The target was a bacteriocin immunity protein from Paenibacillus, or possibly one domain of it. Its site was a largely helical surface flanked by loops, where exposed hydrophobic side chains lay among charged and polar ones. The binder was a nanobody (VHH). All structures and outcomes described here were computed by a predictive model, and none was measured experimentally.

Target sequence: MENNELIAKLKSVCKELILQLRGNKGENRNALIDRKLISDLHLYIDLYKHSIRDDNMVSKEIVGILLYTCSRFYIQSKYSKNSDDLLKEFDRLNGKLLGIFVLKDM

Starting nanobody: EVQLVESGGGLVQPGGSLRLSCAASGFTFDTVAMSWVRQAPGKGLEWVATIYPLSGKKDYVDSVKGRFTISRDNAKKSLYLQMNSLRAEDTAVYYCAKVDWLSPGGDFDYRGQGTLVTVSS

Predicted complex (target, then binder):
Amino acid sequence: MENNELIAKLKSVCKELILQLRGNKGENRNALIDRKLISDLHLYIDLYKHSIRDDNMVSKEIVGILLYTCSRFYIQSKYSKNSDDLLKEFDRLNGKLLGIFVLKDM
Amino acid sequence: EVQLVESGGGLVQPGGSLRLSCAASGFTFDTVAMSWVRQAPGKGLEWVATIYPLSGKKDYVDSVKGRFTISRDNAKKSLYLQMNSLRAEDTAVYYCAKVDWLSPGGDFDYRGQGTLVTVSS
Repeated sequence: MENNELIAKLKSVCKELILQLRGNKGENRNALIDRKLISDLHLYIDLYKHSIRDDNMVSKEIVGILLYTCSRFYIQSKYSKNSDDLLKEFDRLNGKLLGIFVLKDM
Repeated sequence: EVQLVESGGGLVQPGGSLRLSCAASGFTFDTVAMSWVRQAPGKGLEWVATIYPLSGKKDYVDSVKGRFTISRDNAKKSLYLQMNSLRAEDTAVYYCAKVDWLSPGGDFDYRGQGTLVTVSS
């Protein structure tokens, strides 16, 4: 998959996940957790991490959309009946982002 | 500029059906989540339905589940709402709206005049 195509797919999955999570209204409802999109997100993040492994610079847009997507899982966990599932997805995604942007060989 | 033009409203008896259309222009339609919202006389806006562009998933307010179907045609840049088993409480002006994934407080960007649906015997 070419880098430009990878970035476009990553952004598309993030945008839709953000919108789906914001659409989960009501305190006593289970939030929609789109396992297919989440699986695709993690795949595209892994491919992106590999593609930038030797770079010192990252796109502000990519950082922003990944941070916002991650935060949406946490925010939604405050309102949904299935908050533990949402927190697990938050933890997985947050850990992956730390591995990309913060943690290096130590 | 973004334009959203609703049509298909009218007077219908309870139990009847109508199909609303929305013609969109001025943005990349096929990448944007689209919604129908409605405003009953003397009341605030109520979200009715959303269709998501990547997954094709649809979500509805509980009061219309099983009766209304949202759909889209990306080639025609059009959004639709099929309304079956109409009830008096469905009487409202219906607006189509694009959903901005970044807007923190403004979930619905509606700009058209809307289309009036009146359900009355």

Residues are numbered sequentially along each chain, not by an antibody scheme. In the starting model, CDR2 lay against a target helix. Binder Y52 packed on target E16, L19 and Q20, and binder L54 on target S12, V13, E16 and L37, while binder S55 and K57 supplied polar contacts. In CDR3, V99 rested on target L19, W101 lay against target K15, I18, L19, I65 and Y68, and backbone hydrogen bonds tied the loop to target R22. This design was the first reference, the best design so far, on which each trial was built and against which it was judged.

In trial 1, the substitution S55R in CDR2 left predicted binding essentially unchanged. The serine had hydrogen-bonded to target E16 and Q20. The arginine gave up those bonds and reached target D34, K36 and L37, forming a salt bridge with D34, while binder K57 gained contacts with target Q20 and the backbone of L32. One polar network apparently compensated for the other, and S55 was retained.

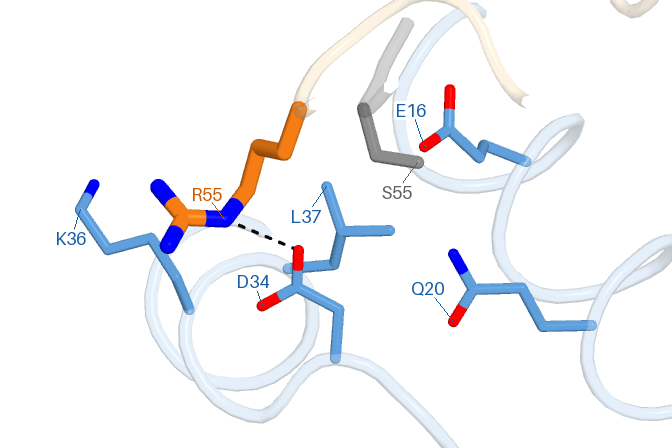
Binder S55R with target E16, Q20, D34, K36 and L37, showing the old side chain in gray, the new one in orange and target residues in blue. Only one of the repeated predictions is pictured each time, with dashes for its possible hydrogen bonds; the text counts only contacts that most of the models share.

Trial 2 introduced Y52Q, and the modelled interface deteriorated sharply. The tyrosine had lain across target E16, L19 and Q20, whereas the glutamine variant could not be placed on the target with confidence. A flexible amide was probably a poor replacement for a broad ring, which can cover both a leucine and the aliphatic stems of polar side chains.

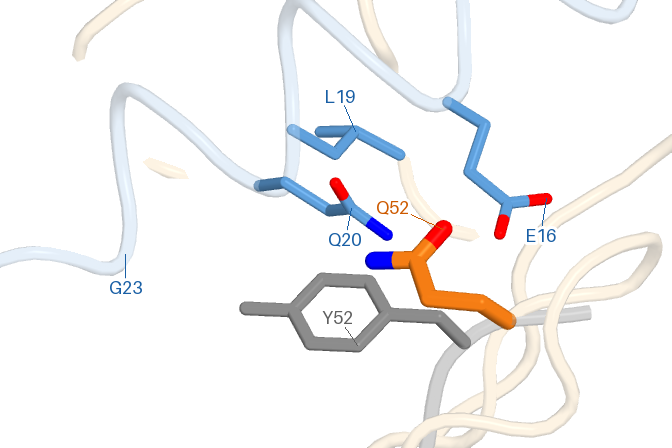
Binder Y52Q with target E16, L19, Q20 and G23.

With K57I in trial 3, predicted binding was greatly reduced. The lysine had rested on target L32 and paired with target D34, and its replacement left no reliable binding geometry. Although isoleucine might seem a natural partner for leucine, a branched, wholly nonpolar side chain may have fitted poorly at this partly charged edge of the site.

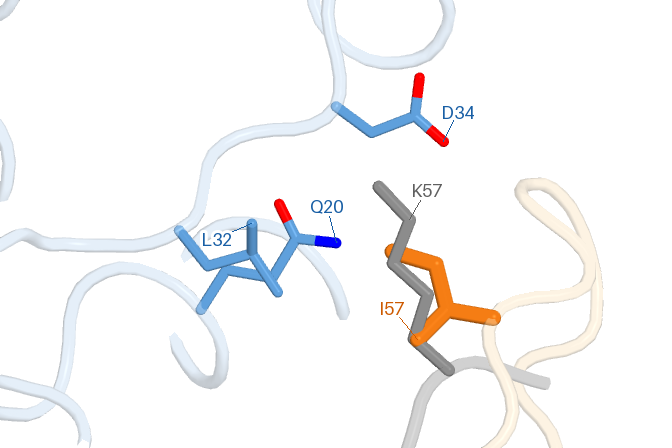
Binder K57I with target Q20, L32 and D34.

Trial 4 combined L54I in CDR2 with V99A and D100P in CDR3, and the modelled interface deteriorated severely. In the reference, L54 had covered target S12, V13, E16 and L37, V99 had touched target L19, and D100 had made a backbone hydrogen bond to target R22. The variant had no dependable pose. Altered branching, lost hydrophobic surface and a constrained backbone were all plausible causes, but they could not be separated.

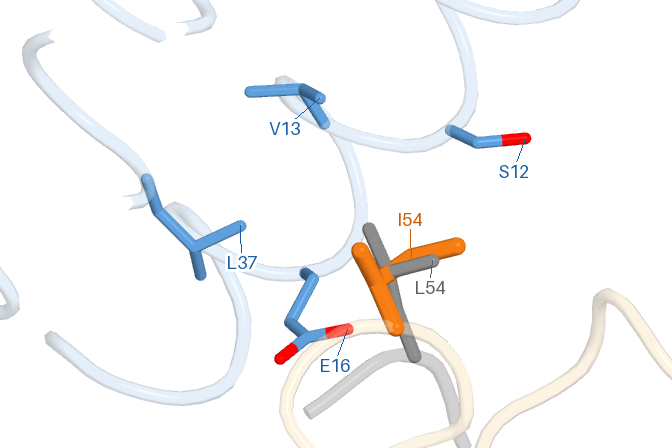
Binder L54I with target S12, V13, E16 and L37.

In trial 5, A33M in CDR1 together with Y52W and S55Q in CDR2 strongly reduced predicted binding. A33 had only grazed target L19, while Y52 and S55 had both engaged target E16 and Q20. All three replacements were larger and may have crowded the helix, although the complex was too uncertain to show this or to implicate any one of them.

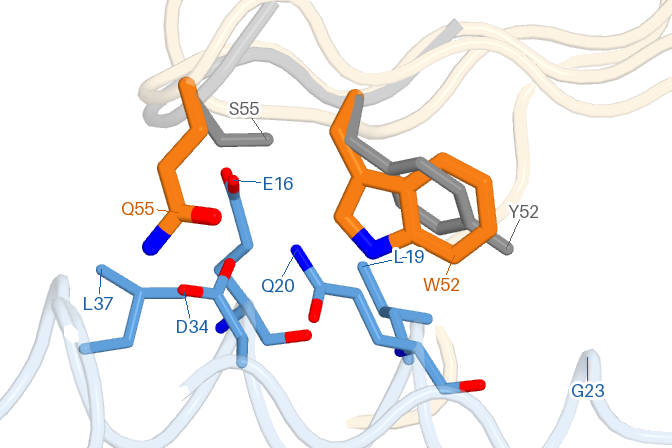
Binder Y52W and S55Q, laid onto the earlier design's pose, with target E16, L19, Q20, G23, D34 and L37.

Trial 6 made the substitution K57R, and predicted binding was improved. Like the lysine, the arginine packed against target L32, but the salt bridge to target D34 was no longer present. The flat guanidinium group may have suited this loop surface better, though the contacts did not themselves explain the gain. The K57R design became the reference.

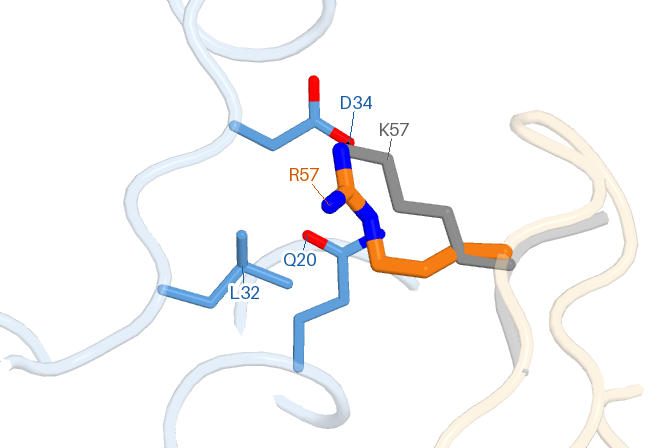
Binder K57R with target Q20, L32 and D34.

After D100S in trial 7, predicted binding remained about the same. In the new reference, this CDR3 aspartate had only marginal contact with target L19 and R22. With serine, the position made a backbone hydrogen bond to R22. The negative charge therefore seemed dispensable despite the nearby arginine, but its removal brought no clear advantage and the reference stood.

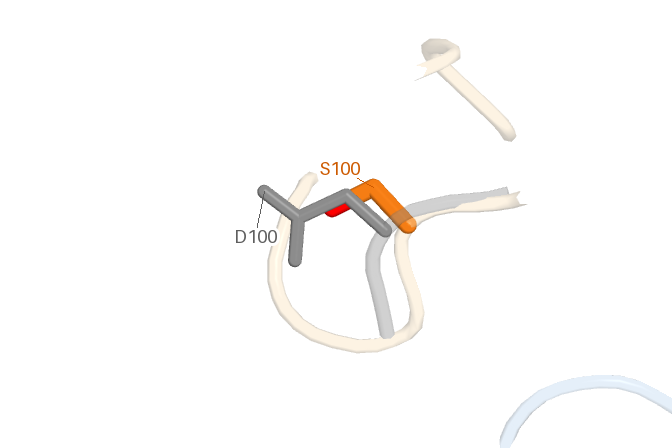
Binder D100S, with no target residue near enough to be drawn.

Trial 8 tested L54E, and the modelled interface deteriorated. The glutamate kept the leucine's contacts with target S12, V13, E16 and L37, and added a salt bridge to target K9 and a hydrogen bond to S12. These additions probably failed to repay the cost of placing a carboxylate against two hydrophobic side chains and beside the like charge of E16. Leucine was kept.

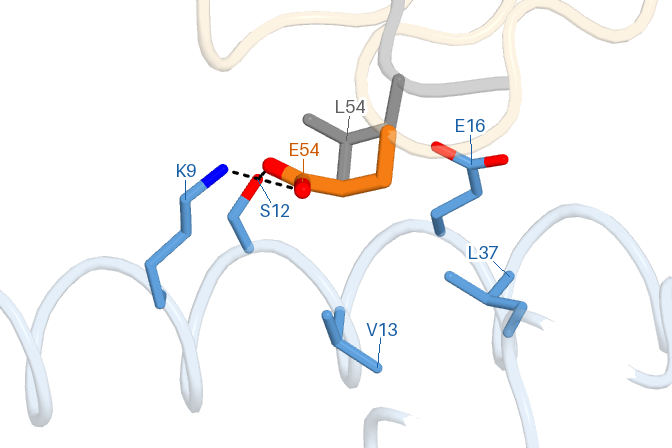
Binder L54E with target K9, S12, V13, E16 and L37.

The CDR2 substitution P53T, in trial 9, reduced predicted binding by a wide margin. Proline and threonine both merely brushed target E16, so the contacts offered no explanation. An effect on loop shape was possible, since this position lay between the binder's packing residues Y52 and L54.

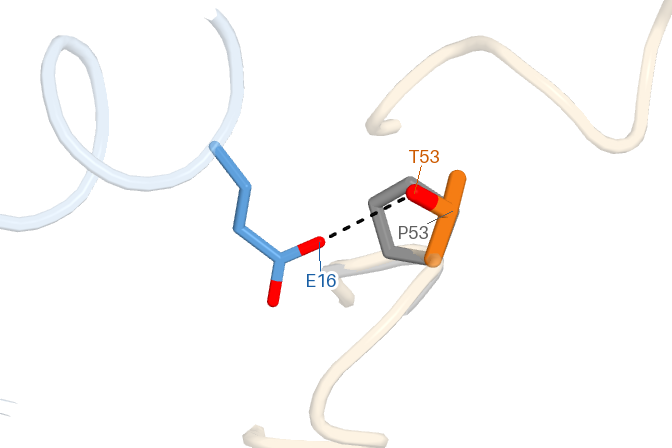
Binder P53T with target E16.

In trial 10, R57G made no appreciable difference to predicted binding. Glycine lost the packing on target L32, and binder S55 lost its hydrogen bond to target Q20. Elsewhere, binder A33 settled against target L19, and the framework residue W47 against target K25 and R29, which may have offset the losses. Because the side chain could be removed altogether, the earlier result with isoleucine more likely reflected an ill-fitting group than a missing charge. R57 stayed in the reference.

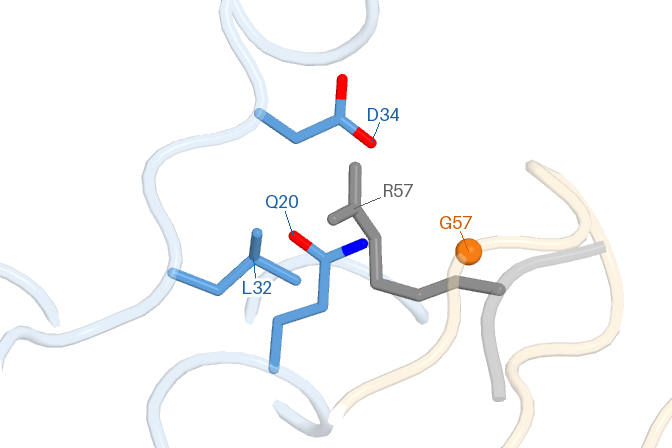
Binder R57G with target Q20, L32 and D34.

Trial 11 introduced Y52F, and predicted binding was reduced. The phenylalanine ring lay on target E16, L19 and Q20 just as the tyrosine had. The hydroxyl thus appeared to matter, although no hydrogen bond was identified for it. It may have made the ring's tip more compatible with polar surroundings.

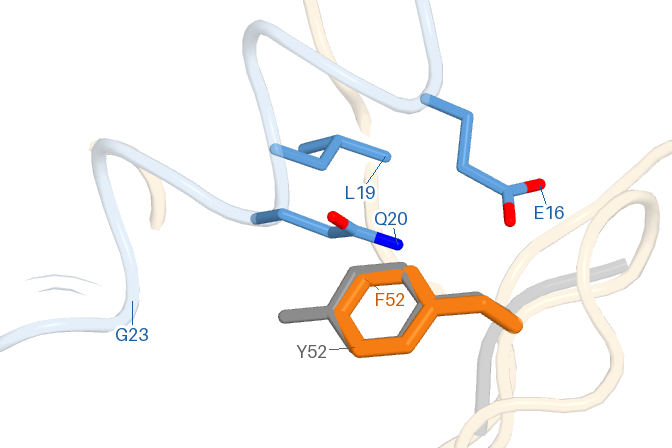
Binder Y52F with target E16, L19, Q20 and G23.

When trial 12 joined P53N and R57N in CDR2 to S103G in CDR3, the modelled interface deteriorated. Binder positions 53 and 103 went from glancing contacts to backbone hydrogen bonds with target E16 and R22, respectively. N57 still packed on target L32 and hydrogen-bonded to target D34, and binder D59 gained a salt bridge with target R29. This richer polar network did not account for the decline, which could not be assigned to any single substitution.

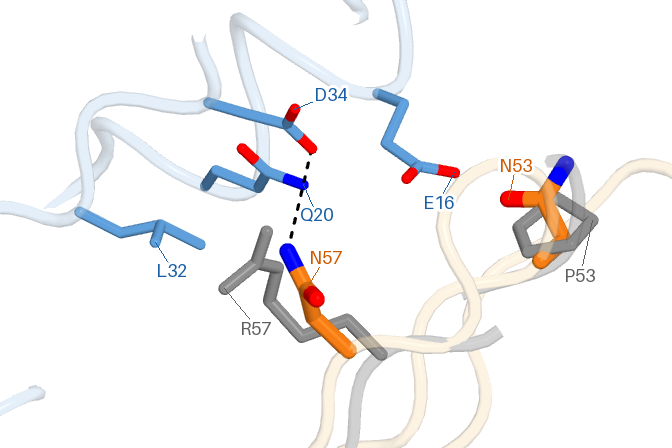
Binder R57N and P53N with target E16, Q20, L32 and D34.

Trial 13 combined P53G and D59E in CDR2 with D100S in CDR3, and the modelled interface improved. G53 made a backbone hydrogen bond to target E16, and S100 made one to target R22, where their predecessors had hardly touched. E59 just reached target G23, whereas D59 had lacked any steady contact. Glycine may have let the loop settle against the helix, but its share was not isolated, and D100S alone had been neutral. All three substitutions were carried into the new reference.

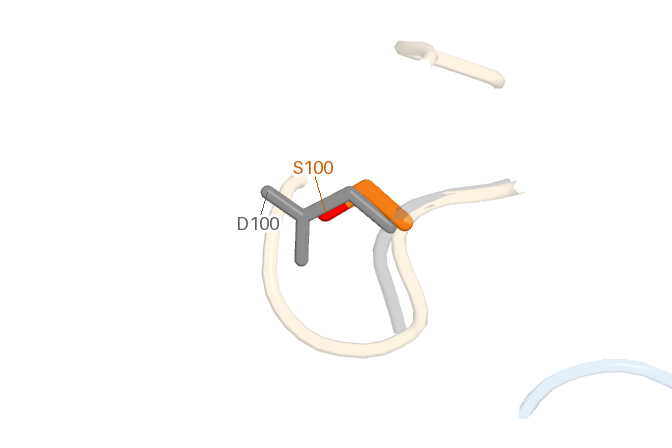
Binder D100S, with no target residue within drawing range.

With G56Y in trial 14, predicted binding was improved. The tyrosine, like the glycine before it, only skimmed target E16. The visible change lay further along CDR2, where binder E59 now packed against target K25 and formed a salt bridge with it. The benefit was therefore probably indirect, perhaps through a shift in the loop's shape or seating. This design became the reference.

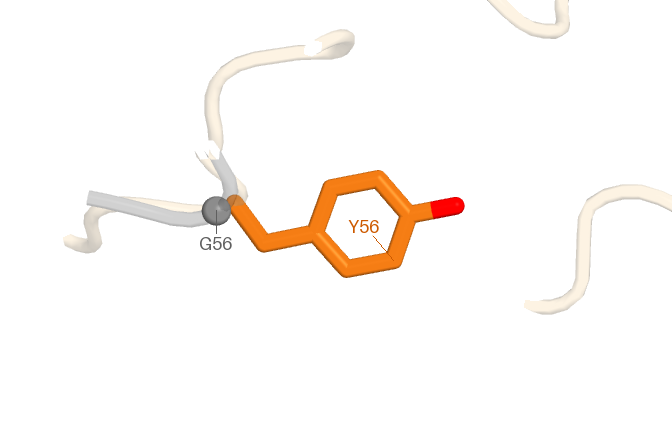
Binder G56Y, with no target residue close enough to be shown.

Trial 15 brought together Y52F, G53K and E59D, and predicted binding was greatly reduced. In the reference, these positions had supplied the ring on target E16, L19 and Q20, a backbone hydrogen bond to E16, and the salt bridge to target K25. No trustworthy pose emerged for the variant, so this trial alone could not show which change mattered most.

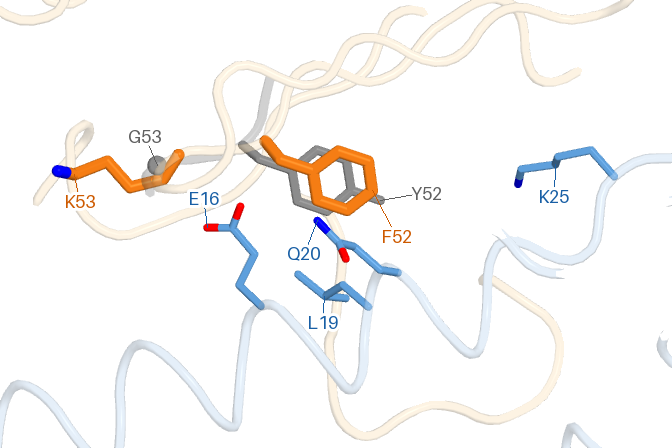
Binder Y52F and G53K with target E16, L19, Q20 and K25.

In trial 16, F108Y in CDR3 left predicted binding effectively unchanged. Neither ring made a lasting contact with the target, so the added hydroxyl presumably had little to act on. F108 was retained.

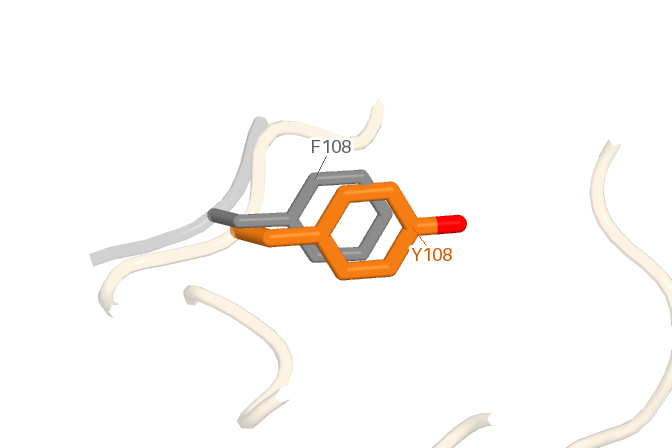
Binder F108Y, with no target residue near enough to be drawn.

Trial 17 tested G53H, and the modelled interface deteriorated markedly. The histidine preserved the backbone hydrogen bond to target E16, packed against that residue, and hydrogen-bonded to both the side chain and the backbone of target S12. The added contacts gave no reason for the loss. A bulky residue may have strained a turn that glycine accommodated easily.

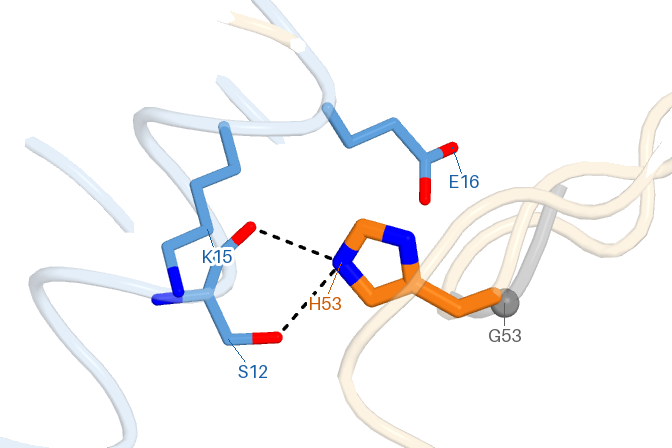
Binder G53H with target S12, K15 and E16.

Trial 18 applied Y52F alone to the current reference, and predicted binding was strongly reduced. Once again the ring kept its packing on target E16, L19 and Q20, leaving the cause unresolved. Removal of the hydroxyl had now been unfavorable in two backgrounds, and more so in this one.

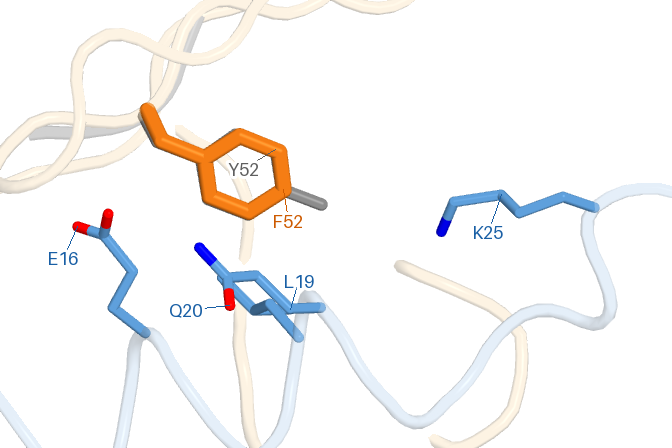
Binder Y52F with target E16, L19, Q20 and K25.

With E59D in trial 19, the modelled interface deteriorated. The aspartate still formed a salt bridge with target K25 but no longer packed against it. Since the charge was conserved, the extra methylene of glutamate probably provided useful reach and contact with the lysine side chain.

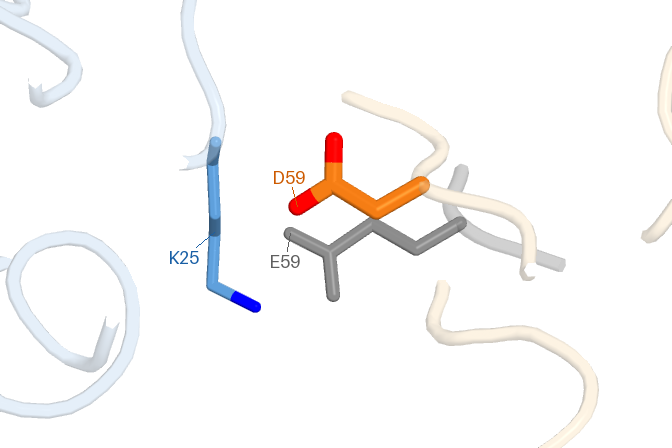
Binder E59D with target K25.

The best design overall was that of trial 14, which carried P53G, G56Y, K57R, D59E and D100S. Its predicted binding was greatly improved over that of the starting nanobody, and its interface was modelled with moderate confidence.

Final nanobody: EVQLVESGGGLVQPGGSLRLSCAASGFTFDTVAMSWVRQAPGKGLEWVATIYGLSYRKEYVDSVKGRFTISRDNAKKSLYLQMNSLRAEDTAVYYCAKVSWLSPGGDFDYRGQGTLVTVSS

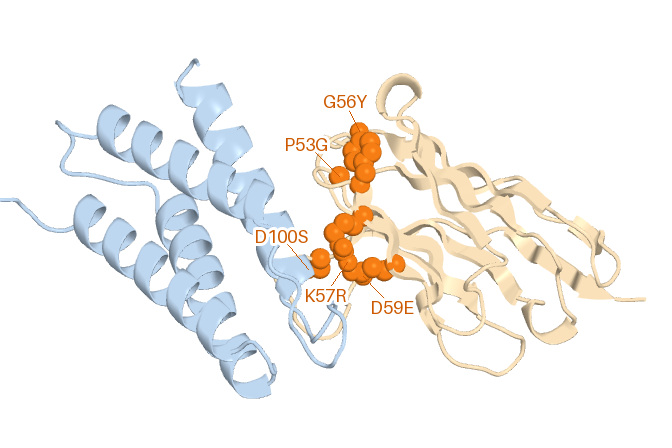
The whole final complex, with the target in pale blue, the binder in pale orange and the side chains that differ from the start as orange spheres.

Against this target, the predictions favored a CDR2 fitted closely around target E16. Binder position 52 was best served by tyrosine, with both ring and hydroxyl, lying across target E16, L19 and Q20. Leucine suited position 54, against target V13 and L37, and glycine occupied position 53 in the best design, with a backbone hydrogen bond to E16. At position 59, glutamate was preferred to aspartate as the partner of target K25, and tyrosine at 56 helped with almost no direct contact. The edge of the site was more permissive: arginine could stand in for serine at binder position 55, and at 57 arginine was favored over lysine, with glycine about equal to arginine.

CDR3 carried the rest of the modelled interface. V99 lay on target L19, W101 on target K15, I18, L19, I65 and Y68, and binder positions 100, 101 and 103 made backbone hydrogen bonds to target R22, with no apparent need for an acid at 100. W101 was never varied and V99 never alone, so the case for hydrophobic side chains there rested on their contacts. The predictions disfavored glutamine or phenylalanine at binder position 52, threonine or histidine at 53, glutamate at 54 and isoleucine at 57. At positions 53 and 54 in particular, fit appeared to count for more than additional side-chain hydrogen bonds or salt bridges.